Q: The target is a bacterial gamma-butyrobetaine hydroxylase-like N-terminal domain-containing protein: MATPRPTEITLHQQSRRLDIAFDDGQRFELPCEYLRVFSPSAEVRGHGPGQEVLQTGQRNVEISAIEPVGVYAVKLVFSDGHDTGLYSWDYLYDLGARQVSNWKSYLARLDQAGASRDVASPSPPKGKGGCSA

The starting design is a 68-residue minibinder: NVPPESEMSPRQRRLYRRAKRRFERLRRAGRVPPGAEPGYVISRDGSAAAFSFYDGSTLKMHILVDDD

Where do they meet?

A: Mainly along the binder's third strand, where L59, M61 and I63 form backbone hydrogen bonds with target L11, I9 and T7. Alongside, binder V41 rests on target P68, and binder S43 and A48 on target V71. All the structures and binding effects here are computed, not measured.

Q: What's the verdict on L59→G?

A: Unfavourable, with weaker predicted binding. Binder L59 pairs its backbone with target L11 and lays its side chain against target I66. The mutant has no reliable pose, but glycine removes that side chain and makes a strand more flexible, either of which could explain the loss. L59 stays.

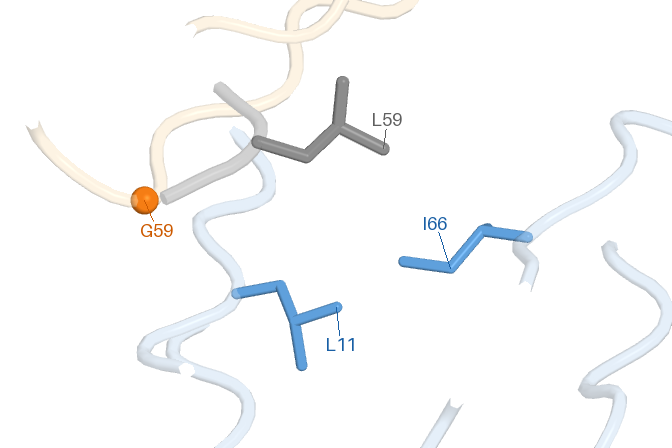
L59→G near target L11 and I66, with the old side chain in gray, the new in orange and target residues in blue. Only one of the repeated predictions is pictured each time, with dashes for its possible hydrogen bonds; the text counts only contacts that most of the models share.

Q: How would L59→E change the interaction with the target?

A: It is predicted to weaken it, and again the binder can't be placed with confidence. Glutamate has the bulk that glycine lacks, but its charge is probably a poor neighbour for the hydrophobic target I66. The starting design remains the best so far.

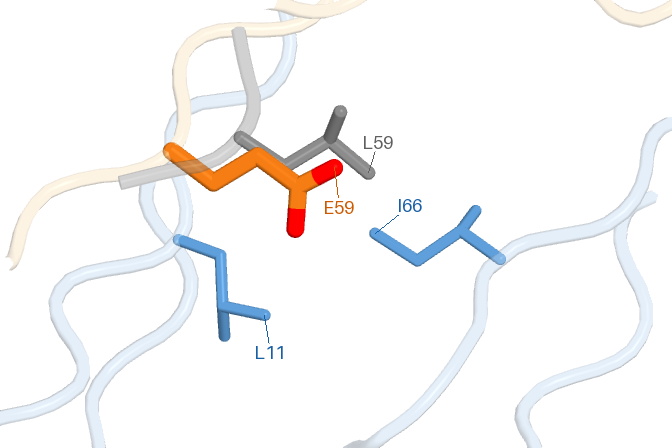
L59→E beside target L11 and I66.

Q: Briefly: A48→L and binding?

A: Improves it, by prediction. On the binder's second strand, both alanine and leucine contact target V71, and the larger leucine plausibly covers that nonpolar surface better. Elsewhere, binder M61 gains contact with target I66, while binder K60 eases off target T10. This mutant becomes the best design so far.

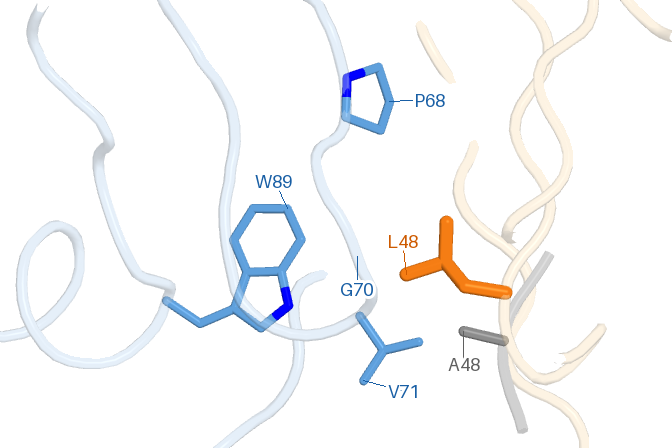
A48→L with target P68, G70, V71 and W89.

Q: Choose one label for A50→R/I63→T: beneficial, detrimental, or neutral.

A: Detrimental, with a large predicted loss and no dependable pose. Binder A50 has no steady target contact, whereas I63 lies against target P6, T7 and I9. Threonine would make that contact smaller and more polar, and arginine adds bulk and charge to the second strand. Either could be responsible, and neither is kept.

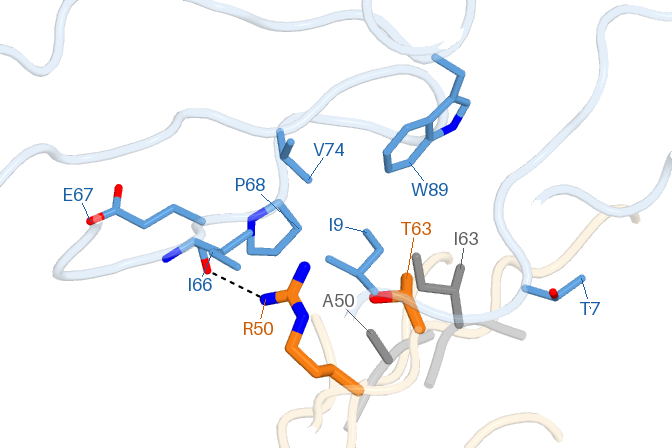
A50→R/I63→T with target residues including T7, I9, I66 and P68.

Q: Could D45→K/L48→E boost the binder's affinity for the target?

A: No, it is predicted to reduce binding sharply, and no convincing complex emerges. Binder D45, in a loop, only grazes target V71, while L48 sits against it. A carboxylate beside that valine is a plausible cause, though the charge reversal at 45 may contribute. Both changes are dropped.

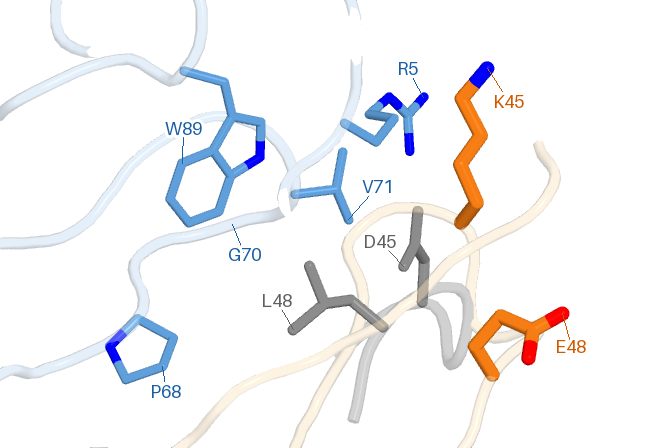
D45→K/L48→E laid onto the earlier design's pose, near target R5, P68, V71 and W89.

Q: What's the verdict on M61→E?

A: Very unfavourable, with much weaker computed binding. Binder M61 hydrogen-bonds to target I9 through the backbone and nestles against target I9 and I66. The mutant's placement is uncertain, but burying a charge between isoleucines would probably strip it of water with little in return. Methionine is retained.

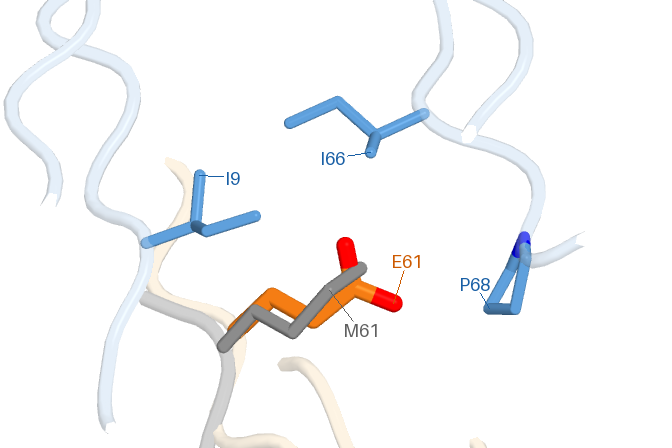
M61→E with target I9, I66 and P68.

Q: How would K60→H change the interaction?

A: It would strengthen it, according to the prediction. Binder K60 only brushes target I9 and T10 in the best design so far, whereas histidine settles against T10. A compact ring may lie on the neighbouring strand more readily than a long, mobile lysine. H60 is carried forward with L48.

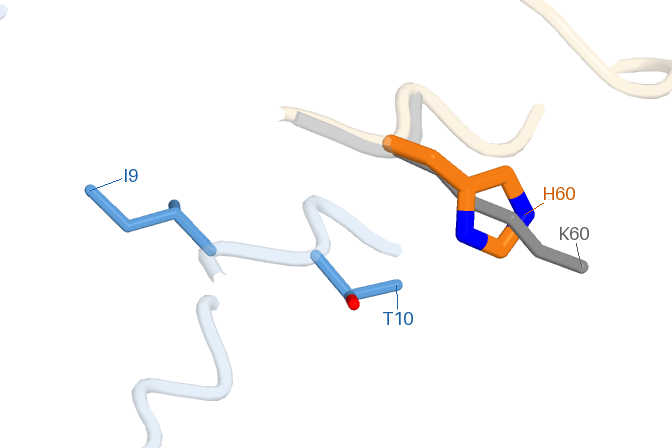
K60→H across from target I9 and T10.

Q: Briefly: H60→I and binding?

A: Impairs it severely in the prediction. The histidine that meets target T10 is gone, and there is no trustworthy pose to show what replaces that contact. Isoleucine usually suits strands, so the preference here may concern shape or polarity instead. H60 stays.

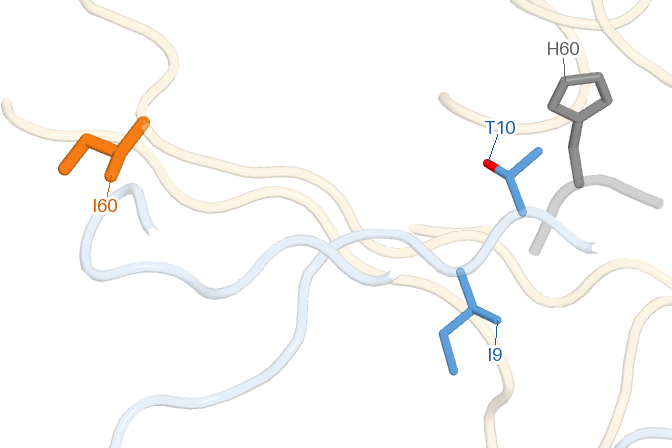
H60→I laid onto the earlier design's pose, beside target I9 and T10.

Q: Is L48→K beneficial, detrimental, or neutral?

A: Detrimental, by a wide predicted margin. Lysine still contacts target V71 and also reaches target Y72, but it brings a positive charge close to target R5. Binder V41 gains target G70, binder I63 gains target W89, and binder M61 trades target I66 for V74. Repulsion and the loss of leucine's nonpolar bulk may outweigh the added contacts, so L48 is kept.

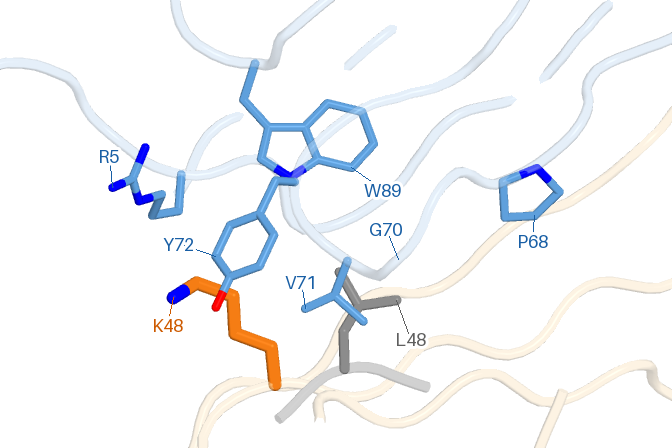
L48→K with target residues including R5, V71, Y72 and W89.

Q: Could L48→V boost affinity?

A: No, it is expected to reduce binding. Valine contacts target V71 just as leucine does, so the contacts alone don't explain the drop. Since alanine also trails leucine, and the long but charged lysine does badly, the position seems to need both reach and nonpolar character. Leucine remains.

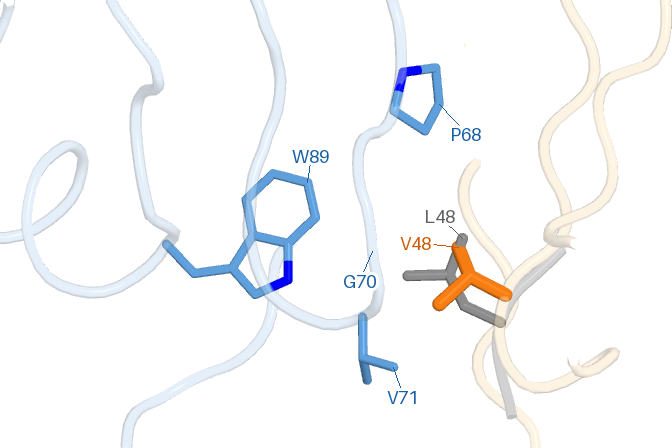
L48→V near target P68, G70, V71 and W89.

Q: What's the verdict on V65→W?

A: Highly favourable: predicted binding improves greatly. Binder V65, toward the end of the third strand, hardly reaches target R5. Tryptophan spreads over target R5, P6, V71 and W89 and forms a hydrogen bond to the backbone of P6. Its broad ring and NH donor seem well matched to a patch that offers both nonpolar surface and a backbone carbonyl. This is now the best design so far.

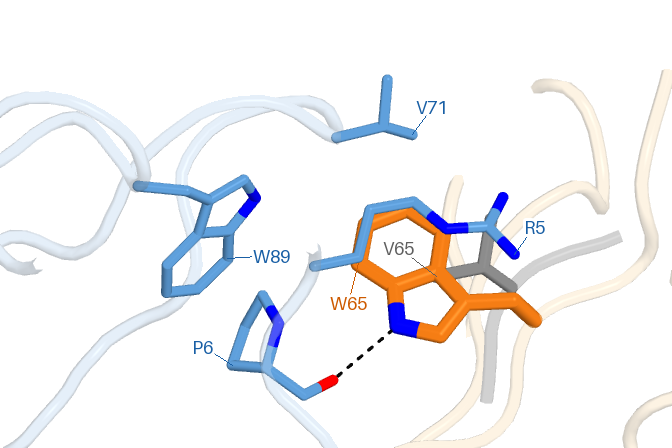
V65→W with target R5, P6, V71 and W89.

Q: How would S57→D change the interaction?

A: It isn't expected to change it. This binder loop residue forms a backbone hydrogen bond with target Q13 as either serine or aspartate. That bond doesn't involve the side chain, which may explain the tolerance. The design keeps S57.

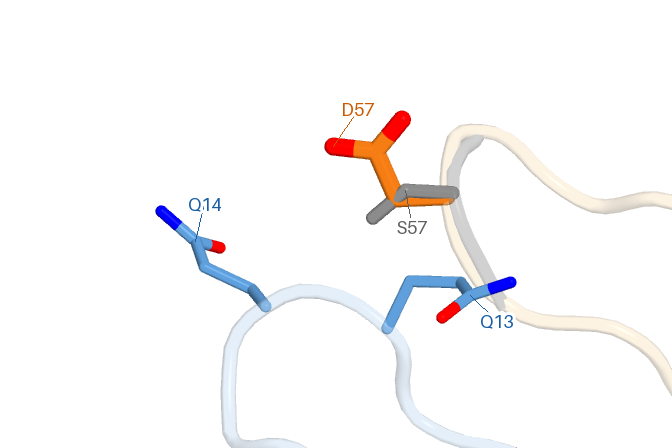
S57→D beside target Q13 and Q14.

Q: Briefly: R22→V and binding?

A: No appreciable effect is predicted. Position 22 lies in the binder's first helix, and neither arginine nor valine makes steady contact with the target, so the interface probably feels little of the lost charge. The change isn't carried forward.

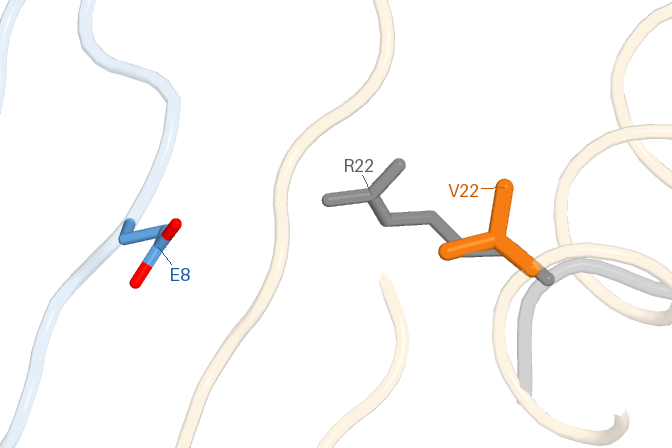
R22→V shown with target E8.

Q: Which label fits I63→R: beneficial, detrimental, or neutral?

A: Detrimental, with far weaker binding expected. Binder I63 pairs its backbone with target T7 and fits against target P6, T7 and I9. The mutant can't be positioned reliably, but a long, charged side chain probably suits this largely nonpolar spot poorly and may disturb the strand pairing. I63 stays.

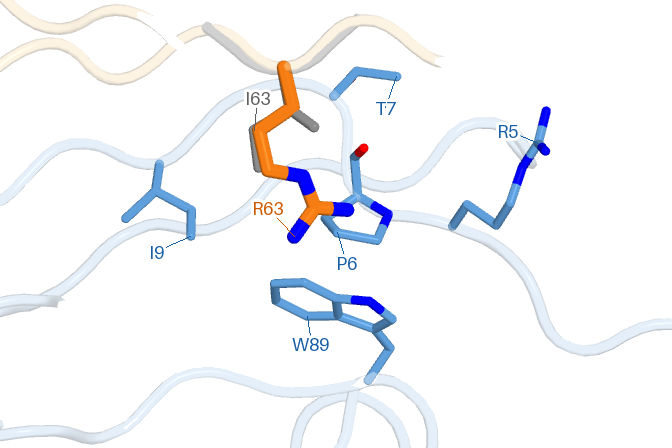
I63→R laid onto the earlier design's pose, with target R5, P6, T7, I9 and W89.

Q: Could V41→F/S47→A boost affinity?

A: Yes, it is predicted to boost binding. On the binder's first strand, V41 only skims target P68 at this stage, while phenylalanine rests against it, as aromatic rings often do with proline. Binder loop residue 47 scarcely meets target V71 in either form. Binder S57 also gains contact with target Q14, and binder M61 with target P68. The contacts point toward F41, but neither change appears alone, so the credit belongs to the pair. Both join the best design so far.

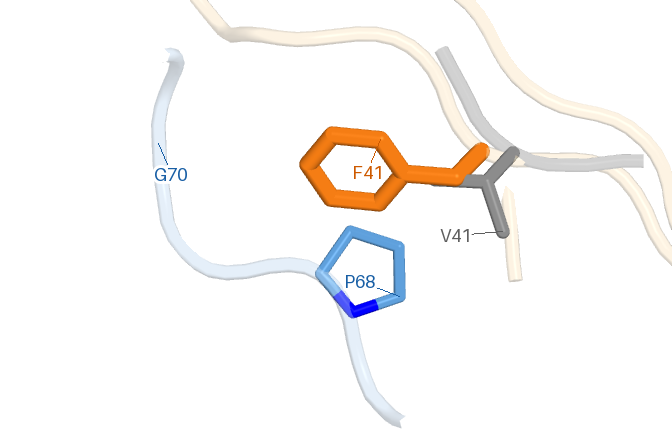
V41→F near target P68 and G70.

Q: What's the verdict on S57→P?

A: Neutral, with predicted binding about the same. Proline preserves both the backbone hydrogen bond to target Q13 and the contact with target Q14. Together with the aspartate result, this suggests that the binder loop's backbone matters more here than its side chain. Serine is retained.

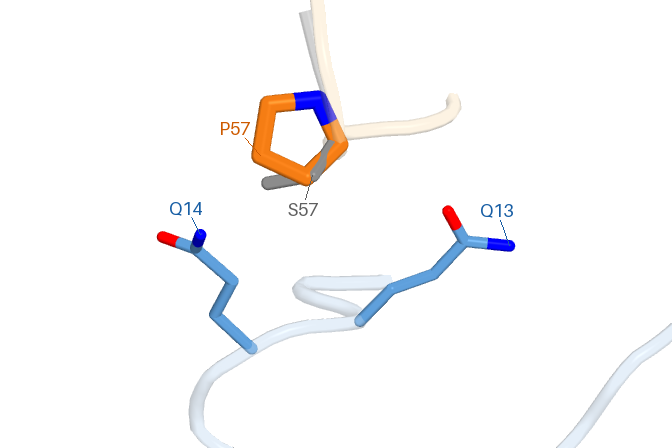
S57→P with target Q13 and Q14.

Q: How would D68→E change the interaction?

A: It is predicted to leave it as it is. The binder's last residue makes only glancing contact with target R5 as aspartate, and no steady contact as glutamate. The charge is conserved and there seems little to lose. D68 stays.

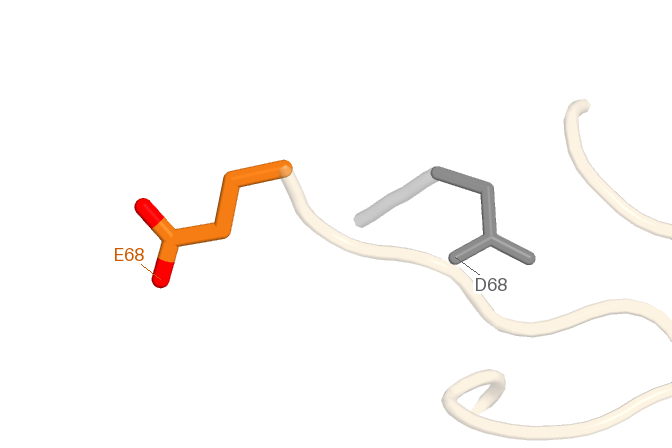
D68→E with the old binder laid onto the new pose and no target residue close enough to draw.

Q: Briefly: Y54→F and binding?

A: Essentially no predicted effect. On the binder's second strand, either ring only just reaches target Q13, so the hydroxyl appears dispensable. Binder S57 loses its contact with target Q14 at no evident cost. The design keeps Y54.

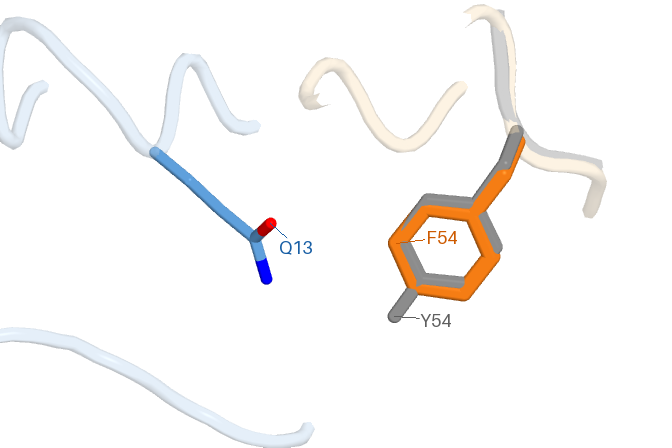
Y54→F near target Q13.

Q: Which design comes out best overall?

A: The one carrying V41→F/S47→A/A48→L/K60→H/V65→W, which is predicted to bind far better than the start and has a confidently modelled interface. Its sequence is: NVPPESEMSPRQRRLYRRAKRRFERLRRAGRVPPGAEPGYFISRDGALAAFSFYDGSTLHMHILWDDD

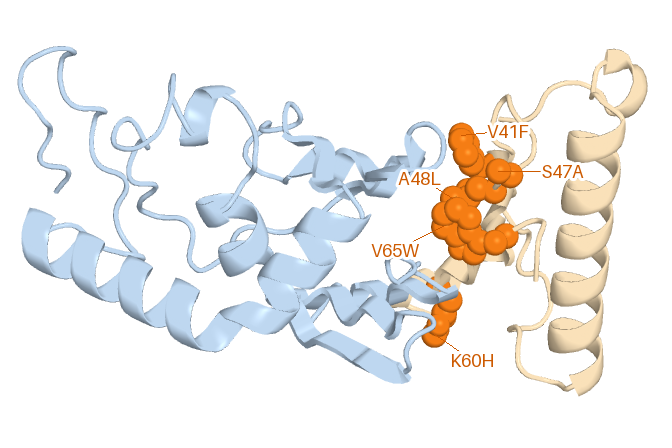
The whole final complex, with the target in pale blue, the binder in pale orange and the side chains that differ from the start as orange spheres.

Q: What does this target want from a binder?

A: The predictions favour a strand whose backbone pairs with target T7, I9 and L11, bearing hydrophobic side chains at binder positions 59, 61 and 63, here leucine, methionine and isoleucine. They prefer histidine to lysine or isoleucine at 60, opposite target T10, and strongly favour tryptophan at 65, against target R5, P6, V71 and W89. Beside that strand, they favour leucine at 48 on target V71, and phenylalanine at 41 on target P68, the latter assessed only together with alanine at 47. Binder H62 also contacts target E8, and binder D67 forms a salt bridge with target R5, though no mutant tests either.

The changes to avoid, by prediction, are charged side chains at binder positions 48, 59, 61 and 63, glycine at 59 and a smaller residue at 48. The substitutions at 22, 54, 57 and 68 make little computed difference.